Editing a minibinder against biotin–protein ligase

Target, biotin–protein ligase from Xanthomonadales (possibly a single domain): MHGEYKMPGGKLIVIDLDVHGDRLAGVQLSGDFFLEPDDALNTINRTLTGQPAAADQADIAAALHAALGPEVTMYGISPDAIAVAVQRALRGEPAA

Starting binder, a 75-residue minibinder: GPPYVLRFEDENGNVIANFPYDDDEDDLALSAFIYRKALERARRYMARNPDPSPELLEAYRRAREKYEELLRRLQ

Co-folded model of the target and the binder:
Amino acid sequence: MHGEYKMPGGKLIVIDLDVHGDRLAGVQLSGDFFLEPDDALNTINRTLTGQPAAADQADIAAALHAALGPEVTMYGISPDAIAVAVQRALRGEPAA
Amino acid sequence: GPPYVLRFEDENGNVIANFPYDDDEDDLALSAFIYRKALERARRYMARNPDPSPELLEAYRRAREKYEELLRRLQ
């Protein structure tokens, strides 16, 4: 499954994922944003993997906020914007 | 999906550099800022490590070209 979102004034977010047993699986975040520390990307992927497929945008954003600690800085994206991209992937946005 | 960031790691898995691979240039100022941050991270690594891989050097050169292009467009 594939979802994309770009928030106003932000950078492109790309989410690729699967659903196994009603949970998110194999979550991969990509896009032309910048993260500090850079290993925050791995934290985001781990946090989203295993979330319920029925989780709404607010639940996903809250999980990311909780996992990403105050030391993480995002340039061009946010937890809420990532959550939109995840929801778009789950809604089955048109694939090529 | 295709990668939108090129990431380089040392043998311990620490990130030494990362560059936009397929940049969306709708906001030129934000894009230039991100390239500047990526170039700064890579320069810091290379200052400590005088023999970077050819792959890192090519990614750095490409990113520097894009950064300079973005600065010209921001004039």

The site runs along target strands and loops from Gln28 to Asp38, with Lys6, Lys11, Val14, Leu41, Asn42 and Tyr75 nearby. It mixes aromatic side chains, such as Phe34 and Tyr75, with acidic and basic ones. The binder faces it with two strands, adjoining loops and its first helix.

All structures and binding outcomes here are computer predictions, not measurements. Each step edits the best design so far, initially the starting binder, and is compared with it.

1. Binder Arg7, in the first strand, rests against target Leu41, and loop residue Val15 against target Asp38. In the binder's helix, Lys37 lies on target Phe34 and forms a salt bridge with Glu36. Is R7K + V15A + K37N tolerated without loss of affinity? Prediction: no, much affinity is lost. The variant cannot be placed reliably. Shortening these side chains may remove packing and a charge pair, but their effects cannot be separated.

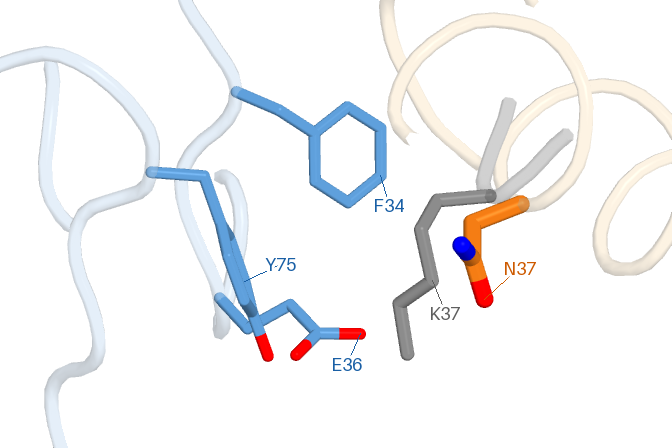
K37N, overlaid on the earlier pose near target Phe34, Glu36 and Tyr75, with the old side chain gray, the new one orange and target residues blue. Here and below, any dashes link polar atoms that lie close in one sampled model; the text goes by what most predictions agree on, which may be fewer bonds.

2. Arg41, in the binder's helix, lies against target Phe34 and Asp38, forming a salt bridge with the latter. Would R41K strengthen the binder's grip? Prediction: no, it weakens the grip, and the pose becomes uncertain. Lysine keeps the charge, so arginine's longer reach and flat guanidinium group, which can donate several hydrogen bonds, probably matter here.

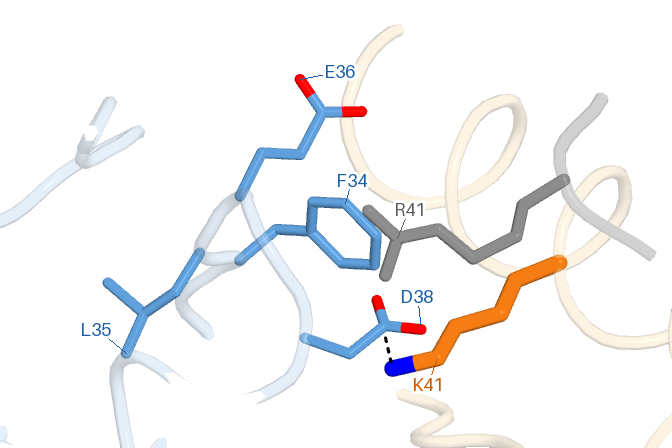
R41K near target Phe34, Leu35, Glu36 and Asp38.

3. Binder Gly1 has no lasting contact with the target, while Leu30, in the helix, sits against target Gly10 and Lys11. Is G1D + L30M expected to enhance or reduce affinity? Prediction: it is expected to reduce it. No dependable pose emerges. Flexible methionine may fit less snugly than leucine, though the new terminal charge could also contribute.

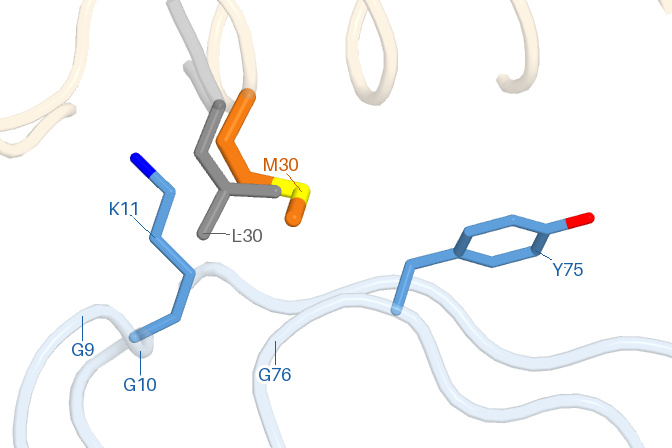
L30M near target Gly10, Lys11 and Tyr75.

4. Binder Gly1 is free of the target, Val5 in the first strand grazes target Gly31, and Arg41 meets target Phe34 and Asp38. Is G1S + V5A + R41K worth pursuing for binding? Prediction: no, it binds worse, with an uncertain pose. R41K was unfavorable alone and could explain this; the other edits do not rescue it.

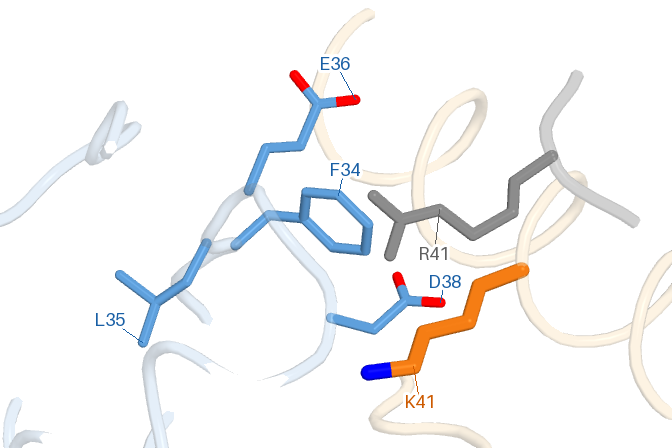
R41K near target Phe34, Glu36 and Asp38.

5. Tyr4, in the binder's first strand, covers target Leu12, Val14, Ser30 and Gly31. Binder Lys37 meets target Phe34 and Glu36. With Y4L + K37Y, is binding tightened or loosened? Prediction: greatly loosened, by the look of it. The model finds no convincing placement. Losing the broad ring at position 4 or crowding position 37 with one could be responsible.

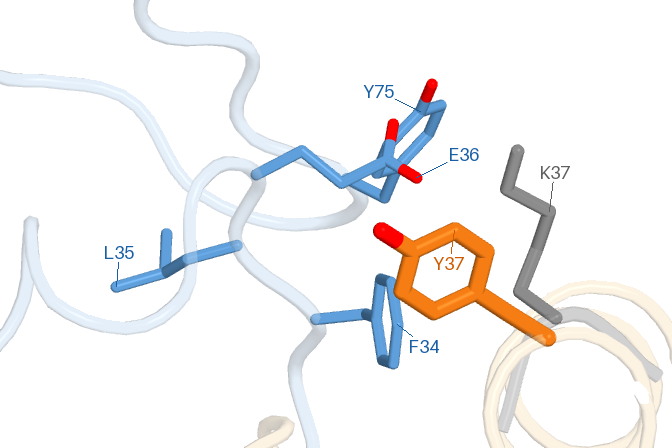
K37Y, overlaid on the earlier pose near target Phe34, Glu36 and Tyr75.

6. Binder Tyr4 and Lys37 have the same contacts as before. Is Y4V + K37R tolerated without loss of affinity? Prediction: no, affinity is lost, and the pose is unreliable. Valine is probably too small to cover the same patch, and arginine, though still positive, is bulkier than lysine. Either could account for the loss.

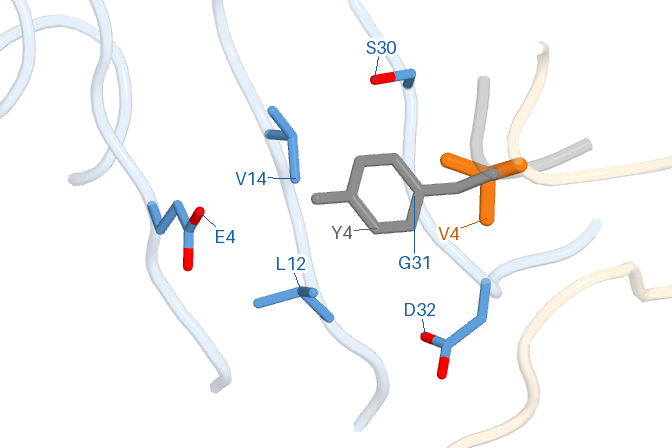
Y4V near target Leu12, Val14, Ser30 and Gly31.

7. Pro20, in the binder's second strand, only brushes target Asp32. Phe33, in the binder's helix, leans on target Tyr75. Would P20R + F33V strengthen the grip? Prediction: yes, it strengthens binding, and both edits are carried forward. Arg20 lies against target Gly31 and Asp32, while Val33 still reaches Tyr75. Binder Leu30 gains contact with target Tyr75 and Gly76, though Tyr4 loses much of its packing and binder Asp22 nears the like-charged target Asp32. Replacing proline frees a backbone NH, which may suit a strand edge, and the smaller valine may let the helix settle closer.

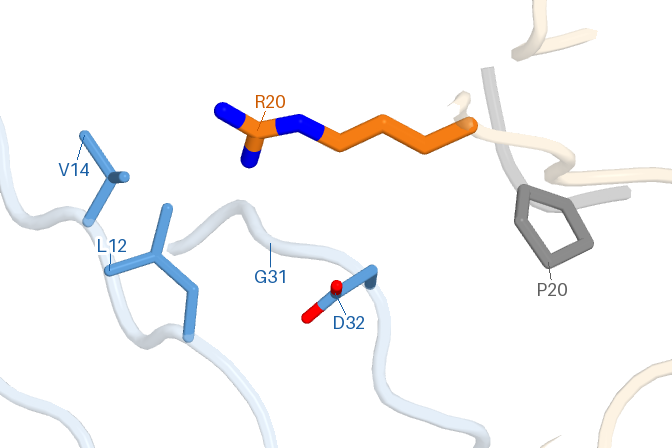
P20R near target Val14, Gly31 and Asp32.

8. Binder Arg7 now just skims target Gln28 and Leu41. Ile34, in the binder's helix, nestles among target Lys11, Phe33, Phe34 and Tyr75, and binder Lys37 meets target Phe34, Glu36 and Tyr75. Is R7V + I34N + K37M expected to enhance or reduce affinity? Prediction: it is expected to reduce it sharply. No reliable pose remains. Polar asparagine in a largely aromatic pocket is a plausible cause, although it is not tested alone.

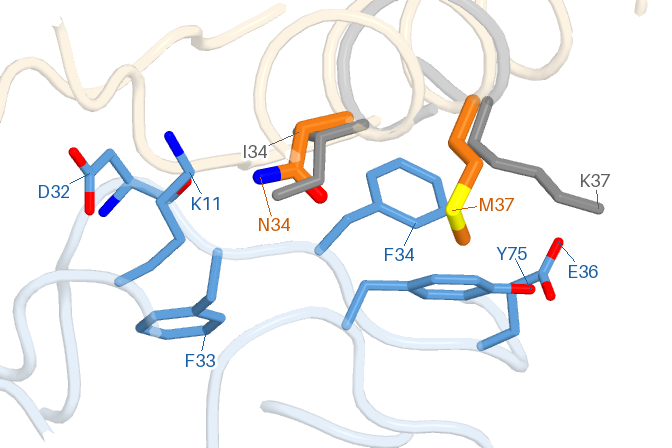
I34N and K37M, overlaid on the earlier pose near target Lys11, Phe34, Glu36 and Tyr75.

9. Binder Arg7 is at the fringe of the site, Ala17 in the second strand makes no steady contact, and Ala38 in the helix touches target Phe34. Is R7Y + A17L + A38V worth pursuing for binding? Prediction: yes, it binds far better, and all three edits are kept. Leu17 and Val38 both meet target Phe34, while Tyr7 makes no lasting contact. The pose shifts, bringing binder Asn14 and Val15 against target Asn42 and binder Ile16 against target Asp38. Fuller hydrophobic cover of Phe34 may help, but no edit can claim the gain alone.

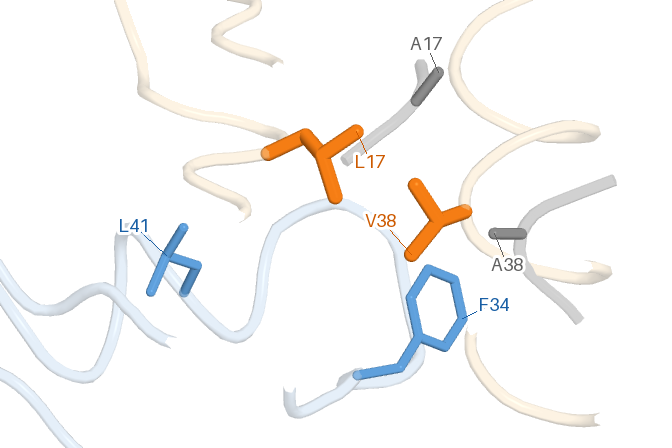
A38V and A17L near target Phe34 and Leu41.

10. Binder Tyr4 no longer has a steady partner on the target, and loop residue Asp27 only grazes target Lys11. With Y4F + D27A, is binding tightened or loosened? Prediction: much loosened, it seems, and the pose is uncertain. Such faint contacts do not explain the result. The lost hydroxyl or carboxylate might support the binder's own shape.

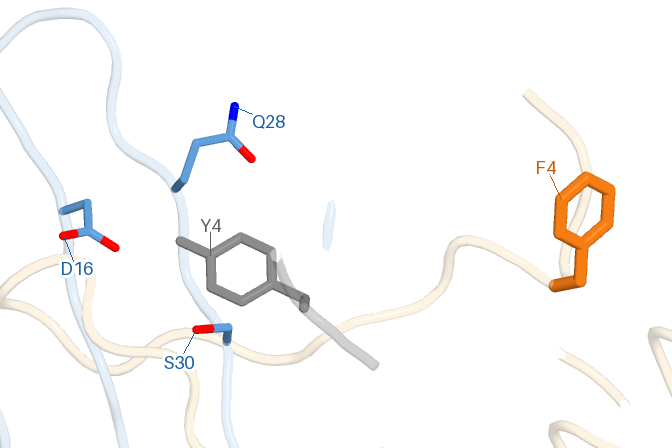
Y4F, overlaid on the earlier pose near target Asp16, Gln28 and Ser30.

11. Binder Leu17 rests on target Phe34. Binder Lys37 lies along target Phe34 and Tyr75 and pairs with Glu36. Is L17K + K37F tolerated without loss of affinity? Prediction: no, a great deal is lost. Lys17 still touches Phe34 and gains a salt bridge to target Asp38; Phe37 keeps the aromatic contacts but cannot pair with Glu36. Binder Val15 and Val33 part from target Asn42 and Tyr75, respectively. A charge beside Phe34, or a rigid ring at position 37, may disturb the fit.

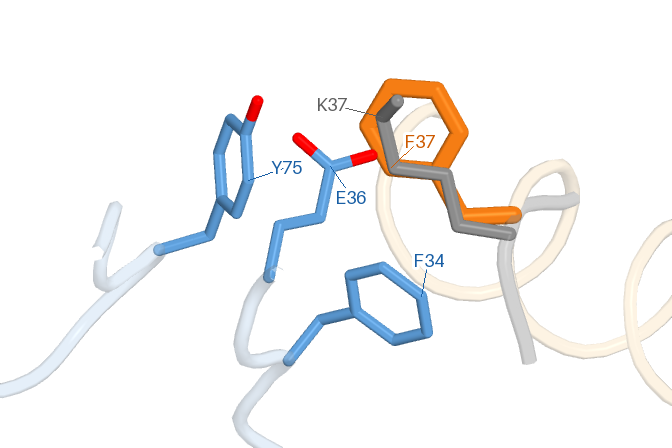
K37F near target Phe34, Glu36 and Tyr75.

12. Asn18, in the binder's second strand, touches target Ser30 and hydrogen-bonds to the backbone of Leu29, while its own backbone bonds to that of target Gly31. Binder Ile34 fills the pocket beside target Phe34 and Tyr75. Would N18L + I34Y strengthen the grip? Prediction: no, it weakens the grip severely, leaving no trustworthy pose. Leucine's side chain cannot hydrogen-bond, and tyrosine may overfill the pocket.

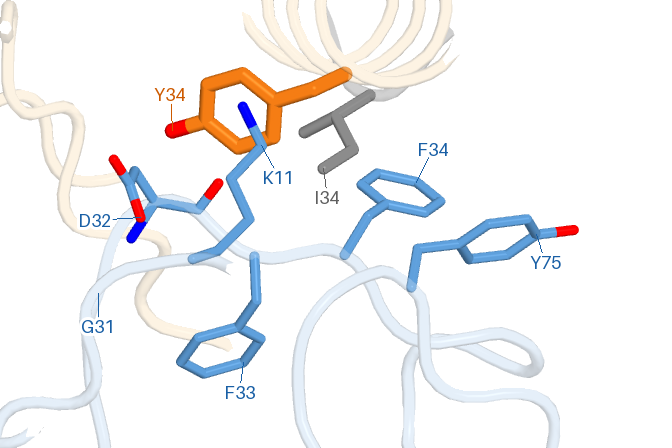
I34Y near target Lys11, Phe33, Phe34 and Tyr75.

13. Binder Leu17 lies against target Phe34. Is L17I expected to enhance or reduce affinity? Prediction: it is expected to enhance it, and the edit is kept. Ile17 leaves Phe34 and just brushes target Leu41. Binder Arg20 gains a backbone hydrogen bond with target Asp32, though it loses a salt bridge to Asp16, and binder Tyr45 settles against target Asp38. Beta-branched isoleucine favors strands, so the benefit may come from strand geometry more than direct contact.

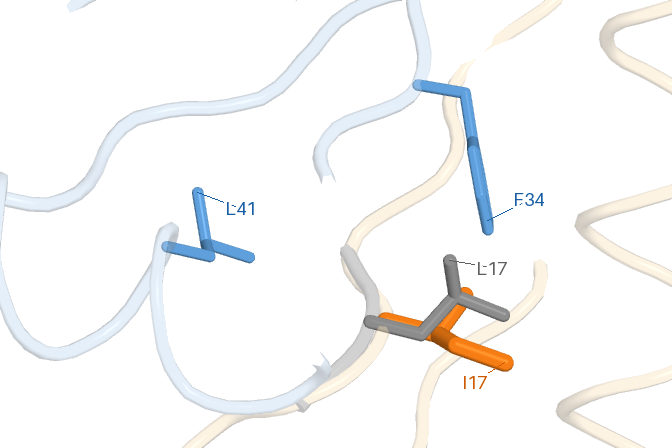
L17I near target Phe34 and Leu41.

14. Binder Ile17 skims target Leu41, and binder Leu30 presses against target Lys11. Is I17L + L30V worth pursuing for binding? Prediction: no, it binds worse. Leu17 returns to target Phe34, binder Tyr45 loses its packing against target Asp38, and Val30 scarcely reaches Lys11. Undoing the previous gain could suffice to explain this, though the shorter valine may add to it.

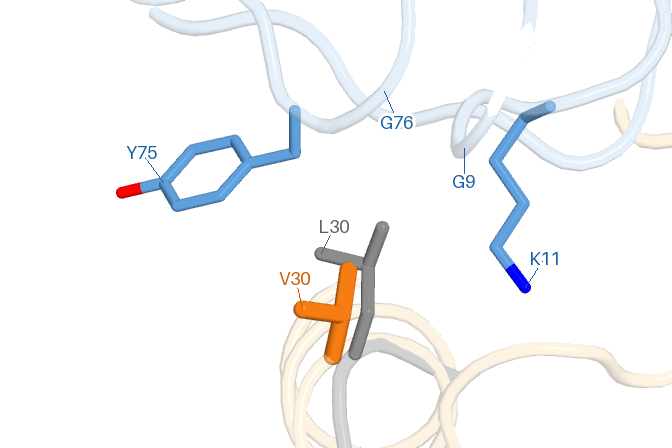
L30V near target Gly9, Lys11 and Tyr75.

15. Phe19, in the binder's second strand, touches target Asp32. In the binder's helix, Lys37 meets target Phe34, Glu36 and Tyr75, and Tyr45 hydrogen-bonds to target Asp38. With F19M + K37P + Y45H, is binding tightened or loosened? Prediction: loosened by a wide margin. Met19 and His45 lose steady contact. Pro37 still touches both aromatic rings but forms no salt bridge, and proline probably strains the helix.

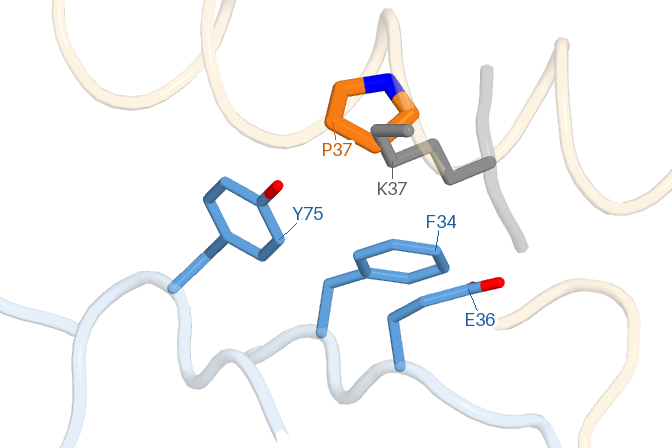
K37P near target Phe34, Glu36 and Tyr75.

16. Binder Lys37 lies along target Phe34 and Tyr75, its tip paired with Glu36. Is K37R tolerated without loss of affinity? Prediction: no, affinity falls steeply. Arg37 keeps the same partners, salt bridge included, so the contacts offer no explanation. The bulkier tip may fit poorly; in any case, positive charge alone is not enough.

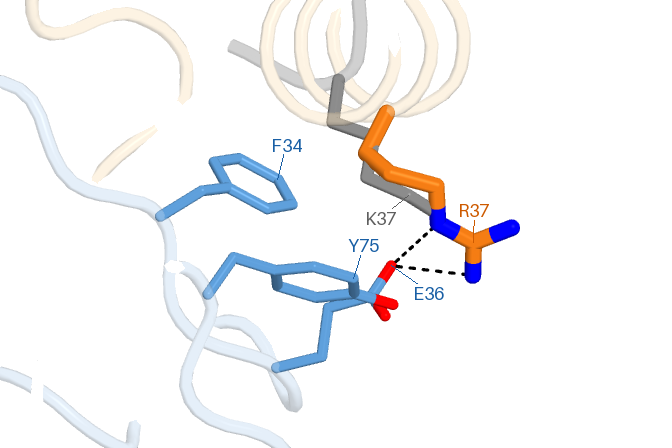
K37R near target Phe34, Glu36 and Tyr75.

17. Binder Ile17 brushes target Leu41, and binder Lys37 meets target Phe34, Tyr75 and Glu36. Would I17M + K37E strengthen the grip? Prediction: no, binding stays roughly where it was, and the edits are not kept. Met17 grazes target Phe34 and Leu41. Glu37 stays on Phe34 but sits near the like-charged Glu36. New contacts from binder Ile16, Phe19 and Arg20, with target Asp38, Phe33 and Ser30 respectively, may compensate. The salt bridge therefore seems dispensable, at least alongside Met17.

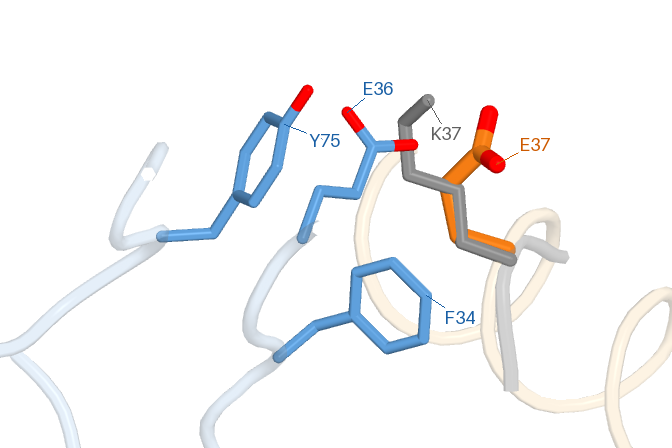
K37E near target Phe34, Glu36 and Tyr75.

18. Binder loop residue Asn14 hydrogen-bonds to target Asn42, and strand residue Tyr21 grazes target Asp32. Binder Arg41 lies on target Phe34, pairs with Asp38 and hydrogen-bonds to the backbone of Leu35. Is N14T + Y21H + R41M expected to enhance or reduce affinity? Prediction: it is expected to reduce it greatly. Thr14 and His21 make no steady contact, and Met41 keeps only Phe34. The pose shifts, and binder Asn18 loses its backbone bond to target Gly31. Losing arginine's polar tip probably contributes, in keeping with step 2.

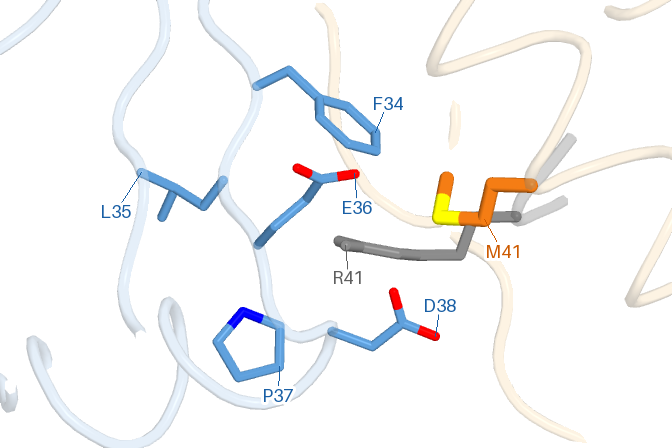
R41M near target Phe34, Leu35 and Asp38.

19. Binder Arg20 lies against target Val14 and Gly31, hydrogen-bonds to Ser30, and pairs its backbone with those of Gly31 and Asp32. Is R20S worth pursuing for binding? Prediction: no, it binds far worse. Ser20 touches only Asp32, the pose shifts, and binder Asn18 loses its backbone bond to target Gly31. Serine also has a backbone NH, so arginine's long side chain probably helps hold the strands in register.

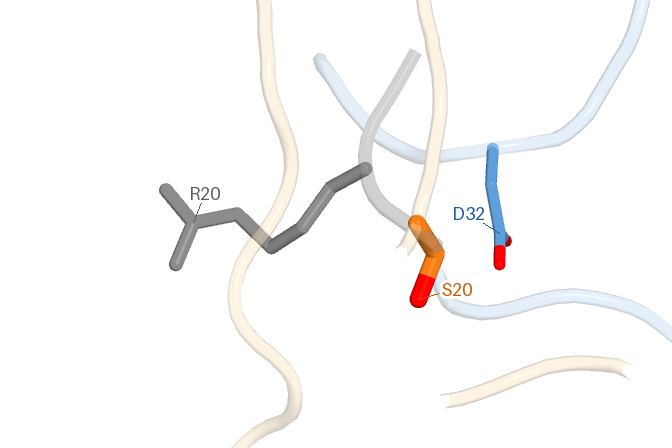
R20S near target Asp32, with the old binder overlaid on the new pose.

The best design overall comes from step 13 and carries R7Y + L17I + P20R + F33V + A38V. It is predicted to bind far better than the starting binder, with a confidently modelled interface.

Final binder: GPPYVLYFEDENGNVIINFRYDDDEDDLALSAVIYRKVLERARRYMARNPDPSPELLEAYRRAREKYEELLRRLQ

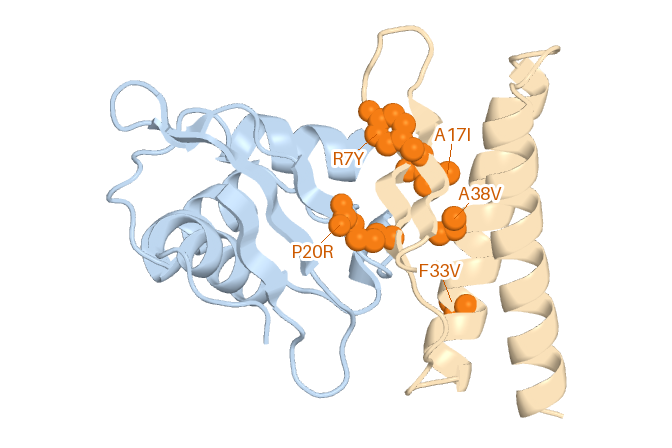
The final complex, with the target pale blue, the binder pale orange and side chains that differ from the start as orange spheres.

The predictions favor a binder that pairs a strand with target Gly31 and Asp32 and lays a helix across target Phe34 and Tyr75. On the binder's strand, they favor long-reaching Arg20, with Asn18 and Phe19 alongside, and isoleucine over leucine at position 17. On its helix, they favor aliphatic side chains: Ile34 in the aromatic pocket, Val33 by target Tyr75, Val38 on target Phe34 and Leu30 against target Lys11. Several of these were changed only in combination, so their individual worth is less certain.

Around that core, binder Arg41, Arg44 and Tyr45 engage target Asp38, while binder Asn14, Asp26 and Ser31 make polar contacts with target Asn42, Lys6 and Lys11, respectively. Binder position 37 does well with lysine, although glutamate is tolerated together with Met17.

The clearest edits to avoid, each predicted to weaken binding alone, are R20S, K37R and R41K; the last two show that preserving charge does not guarantee affinity. Combinations that put a polar or bulky residue at binder position 34, or an aromatic residue or proline at 37, also fare poorly in the predictions.